# Minibinder design against a RelE/ParE family toxin

The target is a Pasteurellaceae toxin of the RelE/ParE family, from a type II toxin-antitoxin system.

Target sequence: MRIFKTKAFNKFAQKNHILDSELLEAVVRAEQGLIDTDLGGAIIKQRIAREGQGRSGGFRSFIFYRINENSYFVAGISKNARNNISAQELAALKKLAKAYAALTPQQIELQIQNRLFIEVLPEGKHE

Starting binder, 86 residues: MNIEEFDELMDRLMEKNDDDYFLLFLMLELMLRYAVNGNKESYEKAKAKFIEYIKSGDVDFDDEDIDRLLEFIEELVERIIKAQKR

In silico complex, binder last:
Amino acid sequence: MRIFKTKAFNKFAQKNHILDSELLEAVVRAEQGLIDTDLGGAIIKQRIAREGQGRSGGFRSFIFYRINENSYFVAGISKNARNNISAQELAALKKLAKAYAALTPQQIELQIQNRLFIEVLPEGKHE
Amino acid sequence: MNIEEFDELMDRLMEKNDDDYFLLFLMLELMLRYAVNGNKESYEKAKAKFIEYIKSGDVDFDDEDIDRLLEFIEELVERIIKAQKR
């Protein structure tokens, strides 16, 4: 399974100093069946566990989980700013998830080439 | 316009709007995905809603930057669609 950030999510992660390793951990939990909130339509909401701070996180990520064997971090919120998203925002996420399901592998590759999708890769460590 | 200028515009949006940029960026993403999917009708509808939202006064963004952002999106969409026709 390949994992991506959208450009907008990448800016959210950069602003908040969220590491790719912390994003990978959130997906690993989902793969183990530990999903914080299932919003339907292949959309999940996962806490981001901060390295060095245990499992408590001040951030939530919205993920298009396992759409055609890909997962996408598309939006995030800081718990300090708000606890959840609006009905309008959820409706937009649901429309987006459907549009993502229609993307071909060629179209996905073009998004990477145009820096609209950024792939999340493990740190270069082979144990 | 290039992707680095798009990044700078997005940074200014986030700086000026704090946590209010969430819906704005979802709308931008919808426009891009509809364009990529070749769904011109949905793209035009999403663009119209984006313009309506950005002009509503709920978004703190300069009119000049709004015009530049819209121009860049159209250029980006055009570039992506052309690349898909190979």
């Amino acid at each position: 399974m390949r994992i991506f950030k959208t450009k907008a999510f990448n800016k959210f992660a950069q602003k908040n100093h969220i590491l790719d390793s912390e994003l990978l951990e959130a997906v690993v939990r989902a793969e183990q069946g530990l999903i914080d909130t299932d919003l339907g339509g292949a959309i999940i909401k996962q806490r981001i566990a901060r390295e060095g701070q245990g499992r408590s996180g001040g951030f939530r990520s919205f993920i298009f989980y396992r759409i055609n064997e890909n997962s996408y971090f598309v939006a995030g919120i800081s718990k300090n700013a708000r606890n959840n998203i609006s009905a309008q925002e959820l409706a937009a996420l649901k429309k987006l998830a459907k549009a993502y399901a229609a993307l071909t592998p060629q179209q996905i590759e073009l998004q990477i080439q145009n820096r609209l999708f950024i792939e999340v890769l493990p740190e270069g460590k082979h144990e | 316009m290039n992707i680095e200028e798009f990044d700078e515009l997005m940074d200014r949006l986030m700086e000026k709007n704090d946590d209010d940029y969430f819906l704005l960026f979802l709308m931008l993403e919808l426009m891009l995905r509809y364009a990529v999917n070749g769904n011109k009708e949905s793209y035009e509808k999403a663009k119209a809603k984006f313009i309506e939202y950005i002009k509503s006064g709920d978004v703190d963004f300069d009119d000049e930057d709004i015009d530049r952002l819209l121009e860049f999106i159209e250029e980006l969409v055009e570039r992506i669609i052309k690349a898909q026709k190979r």

The site is mostly helical, spanning target residues K7 to K15, Q88 to Y100 and Q106 to N114, with neighbouring strands and loops. Nothing here is measured; all structures and binding effects are computational predictions. Each variant mutates the incumbent, the best binder so far, and is compared with it.

1. L26G and L76M change the binder's helix 2 leucine against target E89, A92 and L93, and its helix 4 leucine against target L116. In the model, they render the binder far less sticky toward the target. No reliable binding pose emerges. Glycine removes packing and destabilizes helices, making L26G the likelier cause, though it is not isolated.

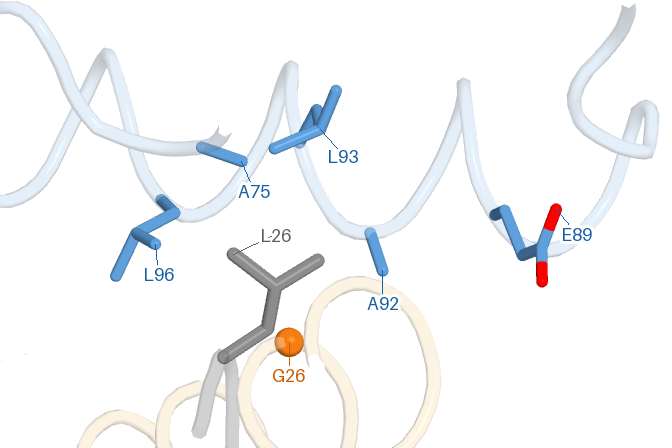
L26G near target E89, A92 and L93, with the old side chain gray, the new one orange and target residues blue. Dashes in these pictures mark polar contacts in a single prediction; the discussion ignores those that don't recur across predictions.

2. Y21T and F22Y alter helix 2, where Y21 grazes target F12 and K15, and F22 lies against target F62, A75 to I77, R82, I85 and E89. With this pair, affinity will probably drop sharply. T21 makes no lasting contact, while Y22 meets target F12, G76 and I77 and hydrogen-bonds to the G76 backbone. Losing the ring at 21 or accommodating a hydroxyl at 22 could be responsible.

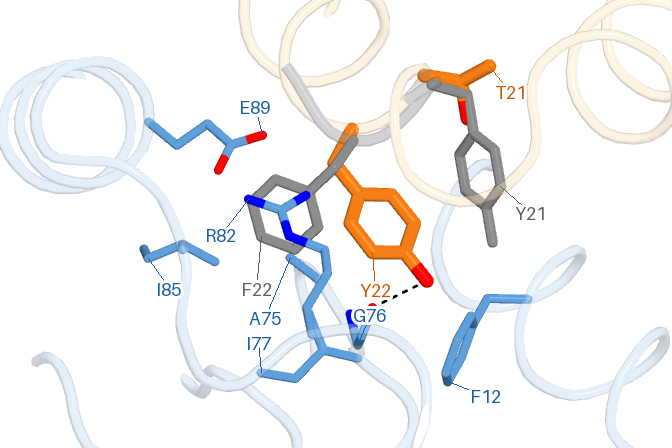
F22Y and Y21T near target F12, G76 and I77.

3. F22I replaces that same widely contacting phenylalanine. When it goes into the binder, predicted affinity rises, and the variant becomes the incumbent. I22 touches only target E89, but hydrogen bonds appear from the binder's D19 and L23 backbones to target R82 and E89, and from binder R79 to target N114. A smaller side chain may let the helices seat better.

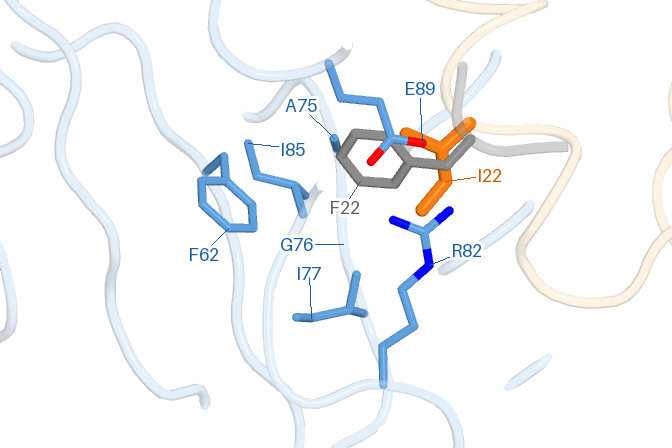
F22I near target F62, I77, I85 and E89.

4. L76P and A83Q change helix 4 residues resting on target L116 and L110, respectively. Binding-wise, the variant is predicted to be impaired. Neither new residue keeps a steady contact, and binder R79 loses its bond to target N114. Proline may distort the helix, though Q83 could contribute.

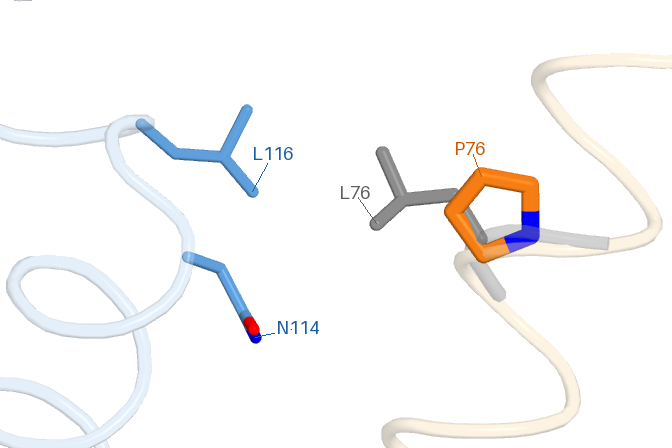
L76P near target N114 and L116.

5. L30D removes a helix 2 leucine lying on target A92, K95 and L96, and A83Q replaces the alanine on target L110. This binder should bind less avidly than the incumbent. D30 only brushes target L96, and Q83 again finds no partner. A carboxylate probably suits this largely nonpolar patch poorly, but the mutations' effects cannot be separated.

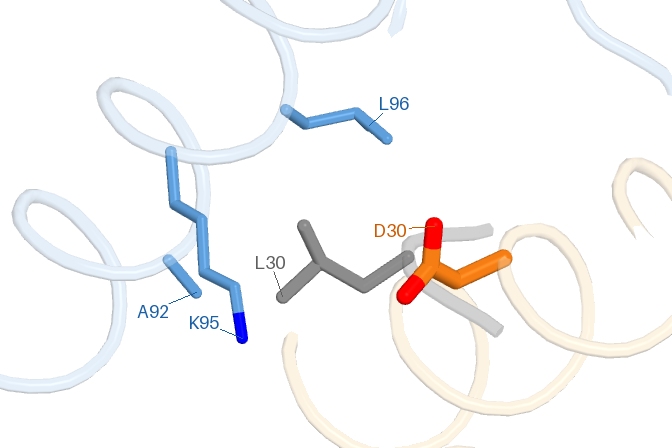
L30D near target A92, K95 and L96.

6. I3E changes a helix 1 residue against target K7 and R115. E29D shortens a helix 2 acid that touches target T6 and L96 and hydrogen-bonds to Y100. In the model, the pair renders the binder stickier, and both are carried forward. E3 forms a salt bridge with target R115, while D29 keeps the Y100 bond and also rests against that residue. Charge pairing, a closer fit or both may help.

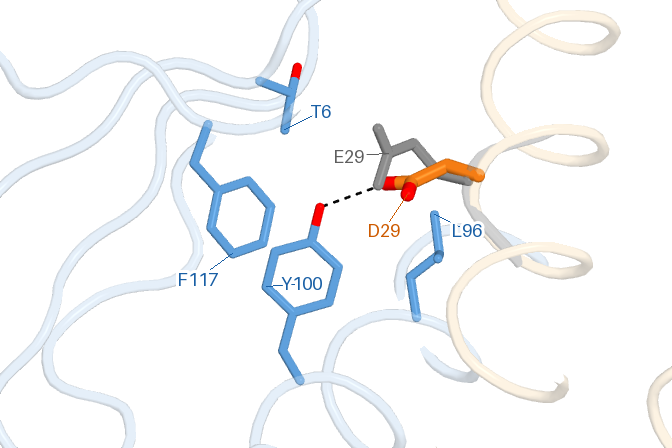
E29D near target T6, L96 and Y100.

7. L23K replaces a helix 2 leucine against target Q88 and E89. Q84G removes a helix 4 side chain that touches target L110 and hydrogen-bonds to Q107. With both, affinity will probably decrease steeply. K23 hydrogen-bonds to target Q88, but G84 barely reaches target Q106 and L110. The new bond apparently cannot offset what is lost.

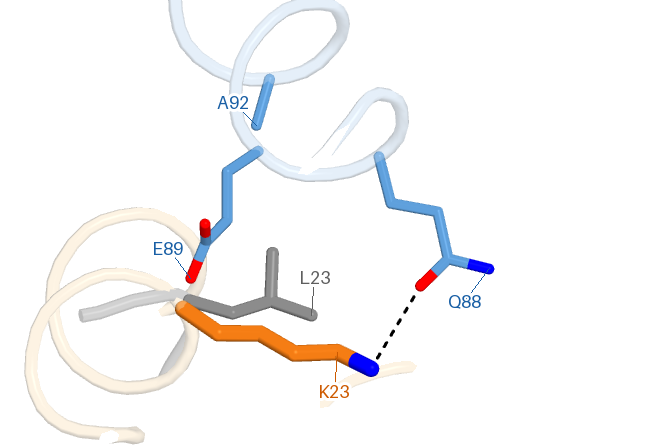
L23K near target Q88, E89 and A92.

8. L76V shortens the leucine now touching target N114 and L116. When it goes into the binder, predicted affinity falls. V76 only skims target L116, and the binder's N37 and Q84 lose hydrogen bonds. Leucine's reach seems to matter, and valine is also a poorer helix former.

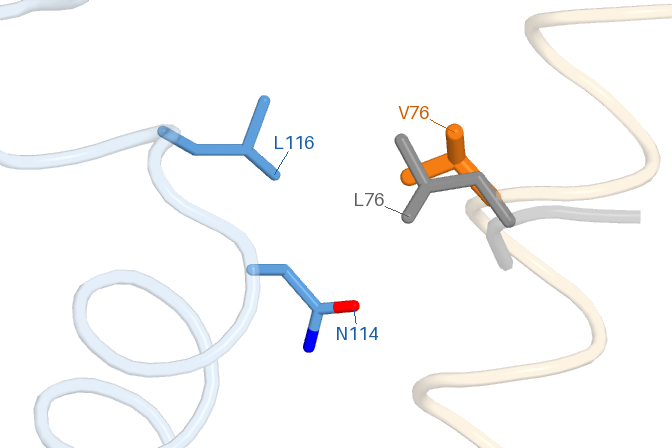
L76V near target N114 and L116.

9. D18E lengthens a loop residue with no stable target contact, while Q84G removes the glutamine bonded to target Q106 and Q107. Binding-wise, the variant is expected to be impaired. E18 remains unengaged, and G84 merely grazes target L110. The lost glutamine contacts are the more plausible cause.

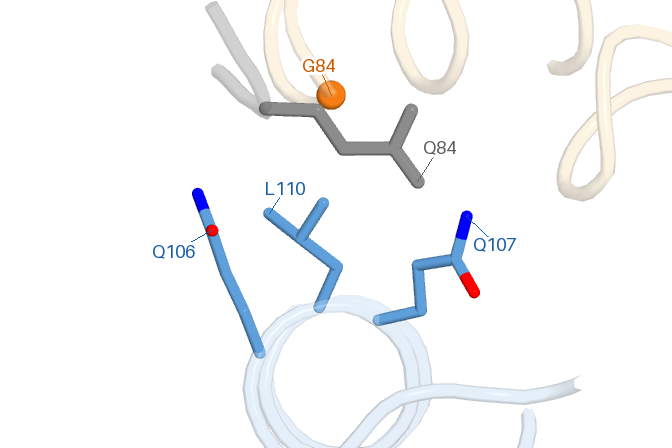
Q84G near target Q106, Q107 and L110.

10. L23K, at the leucine on target Q88 and E89, is paired with V36I, at a helix 2 valine that touches target Q107 and bonds to it through the backbone. This binder should bind less avidly than the incumbent. K23 contacts only target E89, and I36 barely meets target Q107 and Q111. Looser contact at either position could explain it.

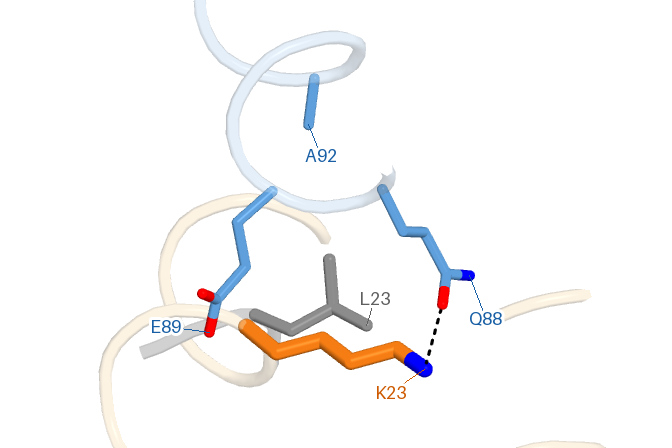
L23K beside target Q88, E89 and A92.

11. L23K alone replaces the leucine against target Q88 and E89. In the model, it renders the binder less sticky. K23 stays on target E89 without a salt bridge and leaves Q88, while binder V36 and N37 lose hydrogen bonds. The position seems to favor leucine's packing over a positive charge, despite the nearby acid.

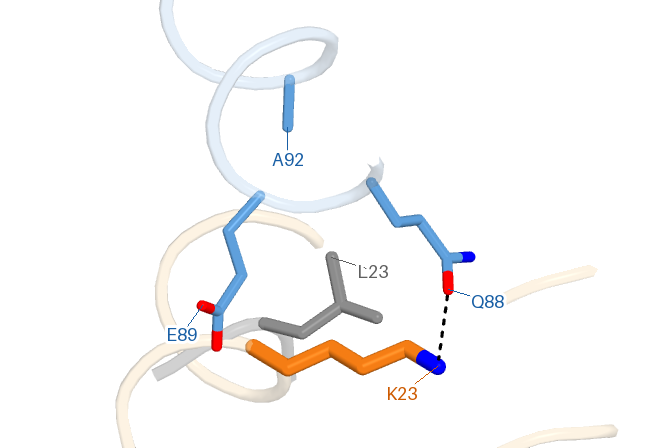
L23K with target Q88, E89 and A92.

12. D19E lengthens a helix 2 acid that touches target R82, and Q84G removes the glutamine at target Q106, Q107 and L110. With these mutations, affinity will probably decrease. E19 reaches target I77 and A81 and bonds to the S78 backbone, but G84 keeps only a faint touch on L110. The loss at 84 may outweigh those additions.

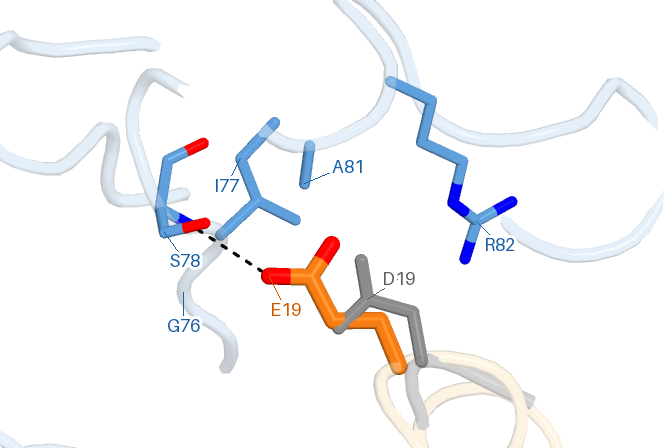
D19E near target I77, S78, A81 and R82.

13. R33M replaces a helix 2 arginine that lies along target A99, Y100 and F117 and hydrogen-bonds to Q111. When it goes into the binder, computed affinity falls. M33 touches target A99, Y100, L103 and Q111 but loses the hydrogen bond. Arginine's polar tip therefore appears useful alongside its long aliphatic stem.

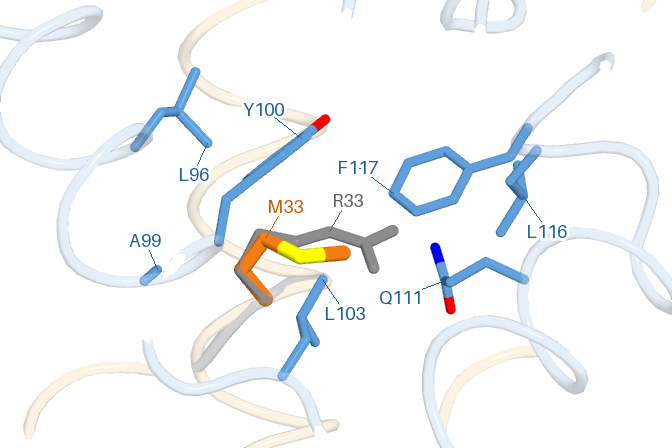
R33M near target A99, Y100, L103 and Q111.

14. D29I replaces the acid bonded to target Y100, and L76Y the leucine on target N114 and L116. Binding-wise, the variant is predicted to be severely impaired. The complex has no dependable pose. Isoleucine cannot make that hydrogen bond and tyrosine may crowd its site, but either could be at fault.

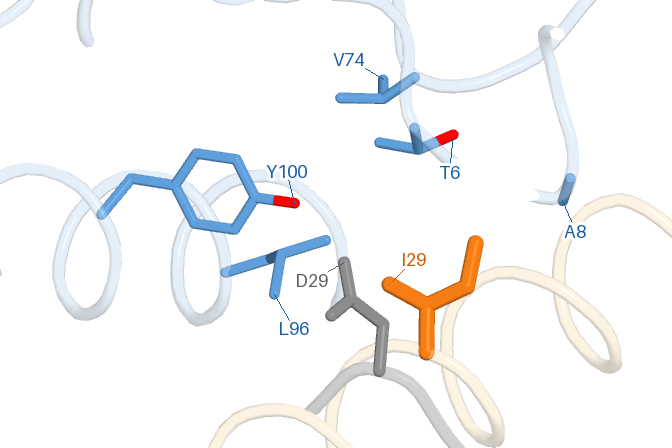
D29I near target L96 and Y100.

15. N37Y changes a helix 2 asparagine bonded to the target's A99 backbone, and I80T a helix 4 isoleucine on target L110 and N114. This binder should bind much less avidly than the incumbent. Y37 trades the bond for packing on target A99 and A102, while T80 retains only L110. Added bulk at 37 and reduced nonpolar surface at 80 may both hurt.

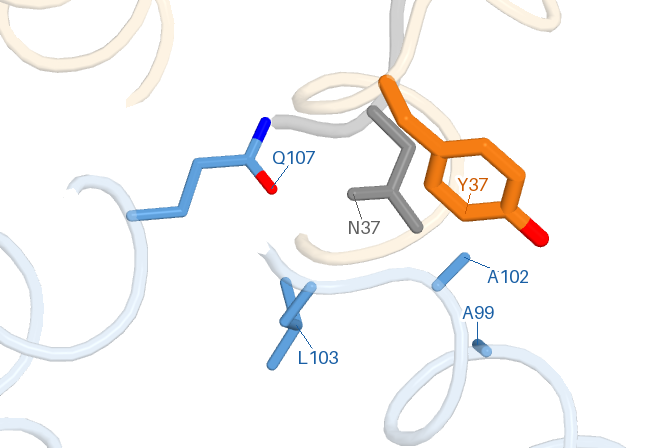
N37Y near target A99 and A102.

16. L23I reshapes the leucine against target Q88 and E89, and N37T replaces the asparagine bonded to target A99. In the model, they render the binder less sticky. I23 keeps both partners, but T37 only touches target A102, and binder Q84 loses its hydrogen bonds. The missing bonds, or extra β-branching within helix 2, may account for this.

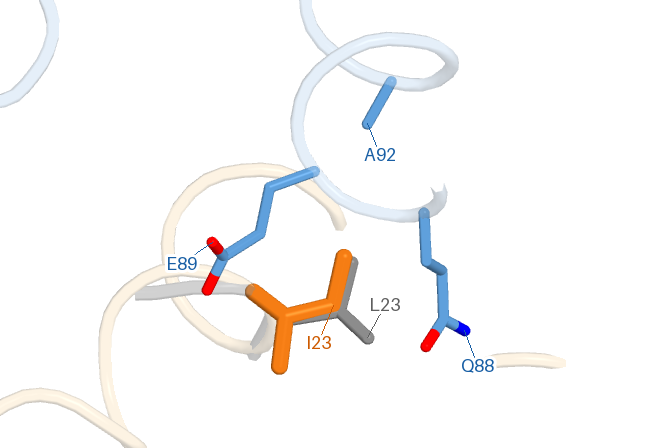
L23I near target Q88, E89 and A92.

17. V36L changes the valine at target Q107, and R79K a helix 4 arginine hydrogen-bonded to target N114. With this pair, affinity will probably increase, and the variant becomes the incumbent. K79 keeps the bond, whereas L36 only grazes target Q111 and binder N37 loses its A99 bond. Binder D19 gains packing on target I77, but the contacts do not clearly explain the gain.

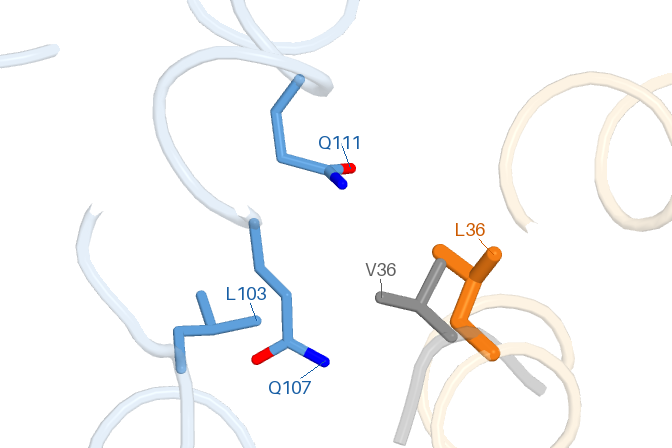
V36L near target L103, Q107 and Q111.

18. D19S shortens the acid now touching target I77, A81 and R82 and bonded to the S78 backbone. D29E lengthens the acid at target L96 and Y100. When both go into the binder, predicted affinity falls. E29 keeps its contacts, but S19 retains only its backbone bond to target R82, which points tentatively to position 19.

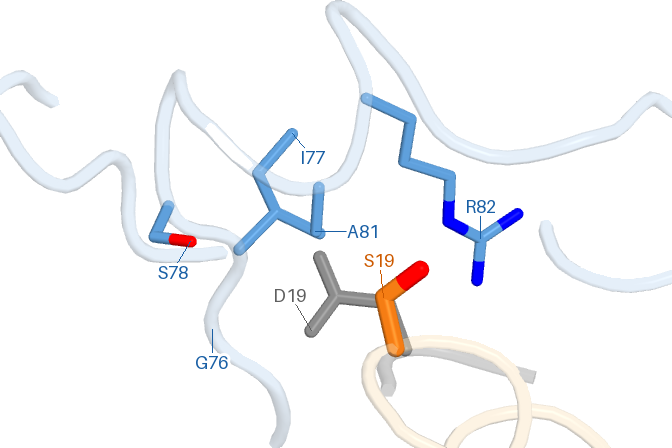
D19S near target I77, S78, A81 and R82.

The best design is variant 17, which carries I3E, F22I, E29D, V36L and R79K and is predicted to bind far better than the start.

Final sequence: MNEEEFDELMDRLMEKNDDDYILLFLMLDLMLRYALNGNKESYEKAKAKFIEYIKSGDVDFDDEDIDRLLEFIEELVEKIIKAQKR

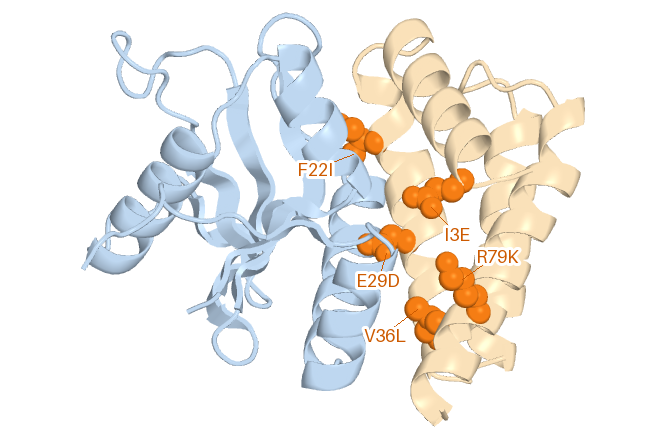
The final complex, with the target pale blue, the binder pale orange and side chains differing from the start as orange spheres.

The predictions favor a binder whose helix 2 lays leucines 23, 26 and 30 along the target's Q88 to L96 surface, with isoleucine rather than an aromatic at 22. Polar anchors flank them: binder D19 at the target's S78 backbone, D29 at target Y100 and R33 at target Q111. In helix 1, acids at 3, 7 and 11 pair with target R115, K7 and K11. In helix 4, L76 and I80 cover target L116, N114 and L110, K79 bonds to target N114, and Q84 holds the end.

The evidence is most direct for binder I22, L23, R33 and L76, each tested by a single mutation. The predictions disfavor lysine at 23, methionine at 33 and valine at 76. Less certainly, because these come in pairs, they disfavor glycine at 26 or 84, an acid at 30, proline at 76 and tyrosine at 22, 37 or 76.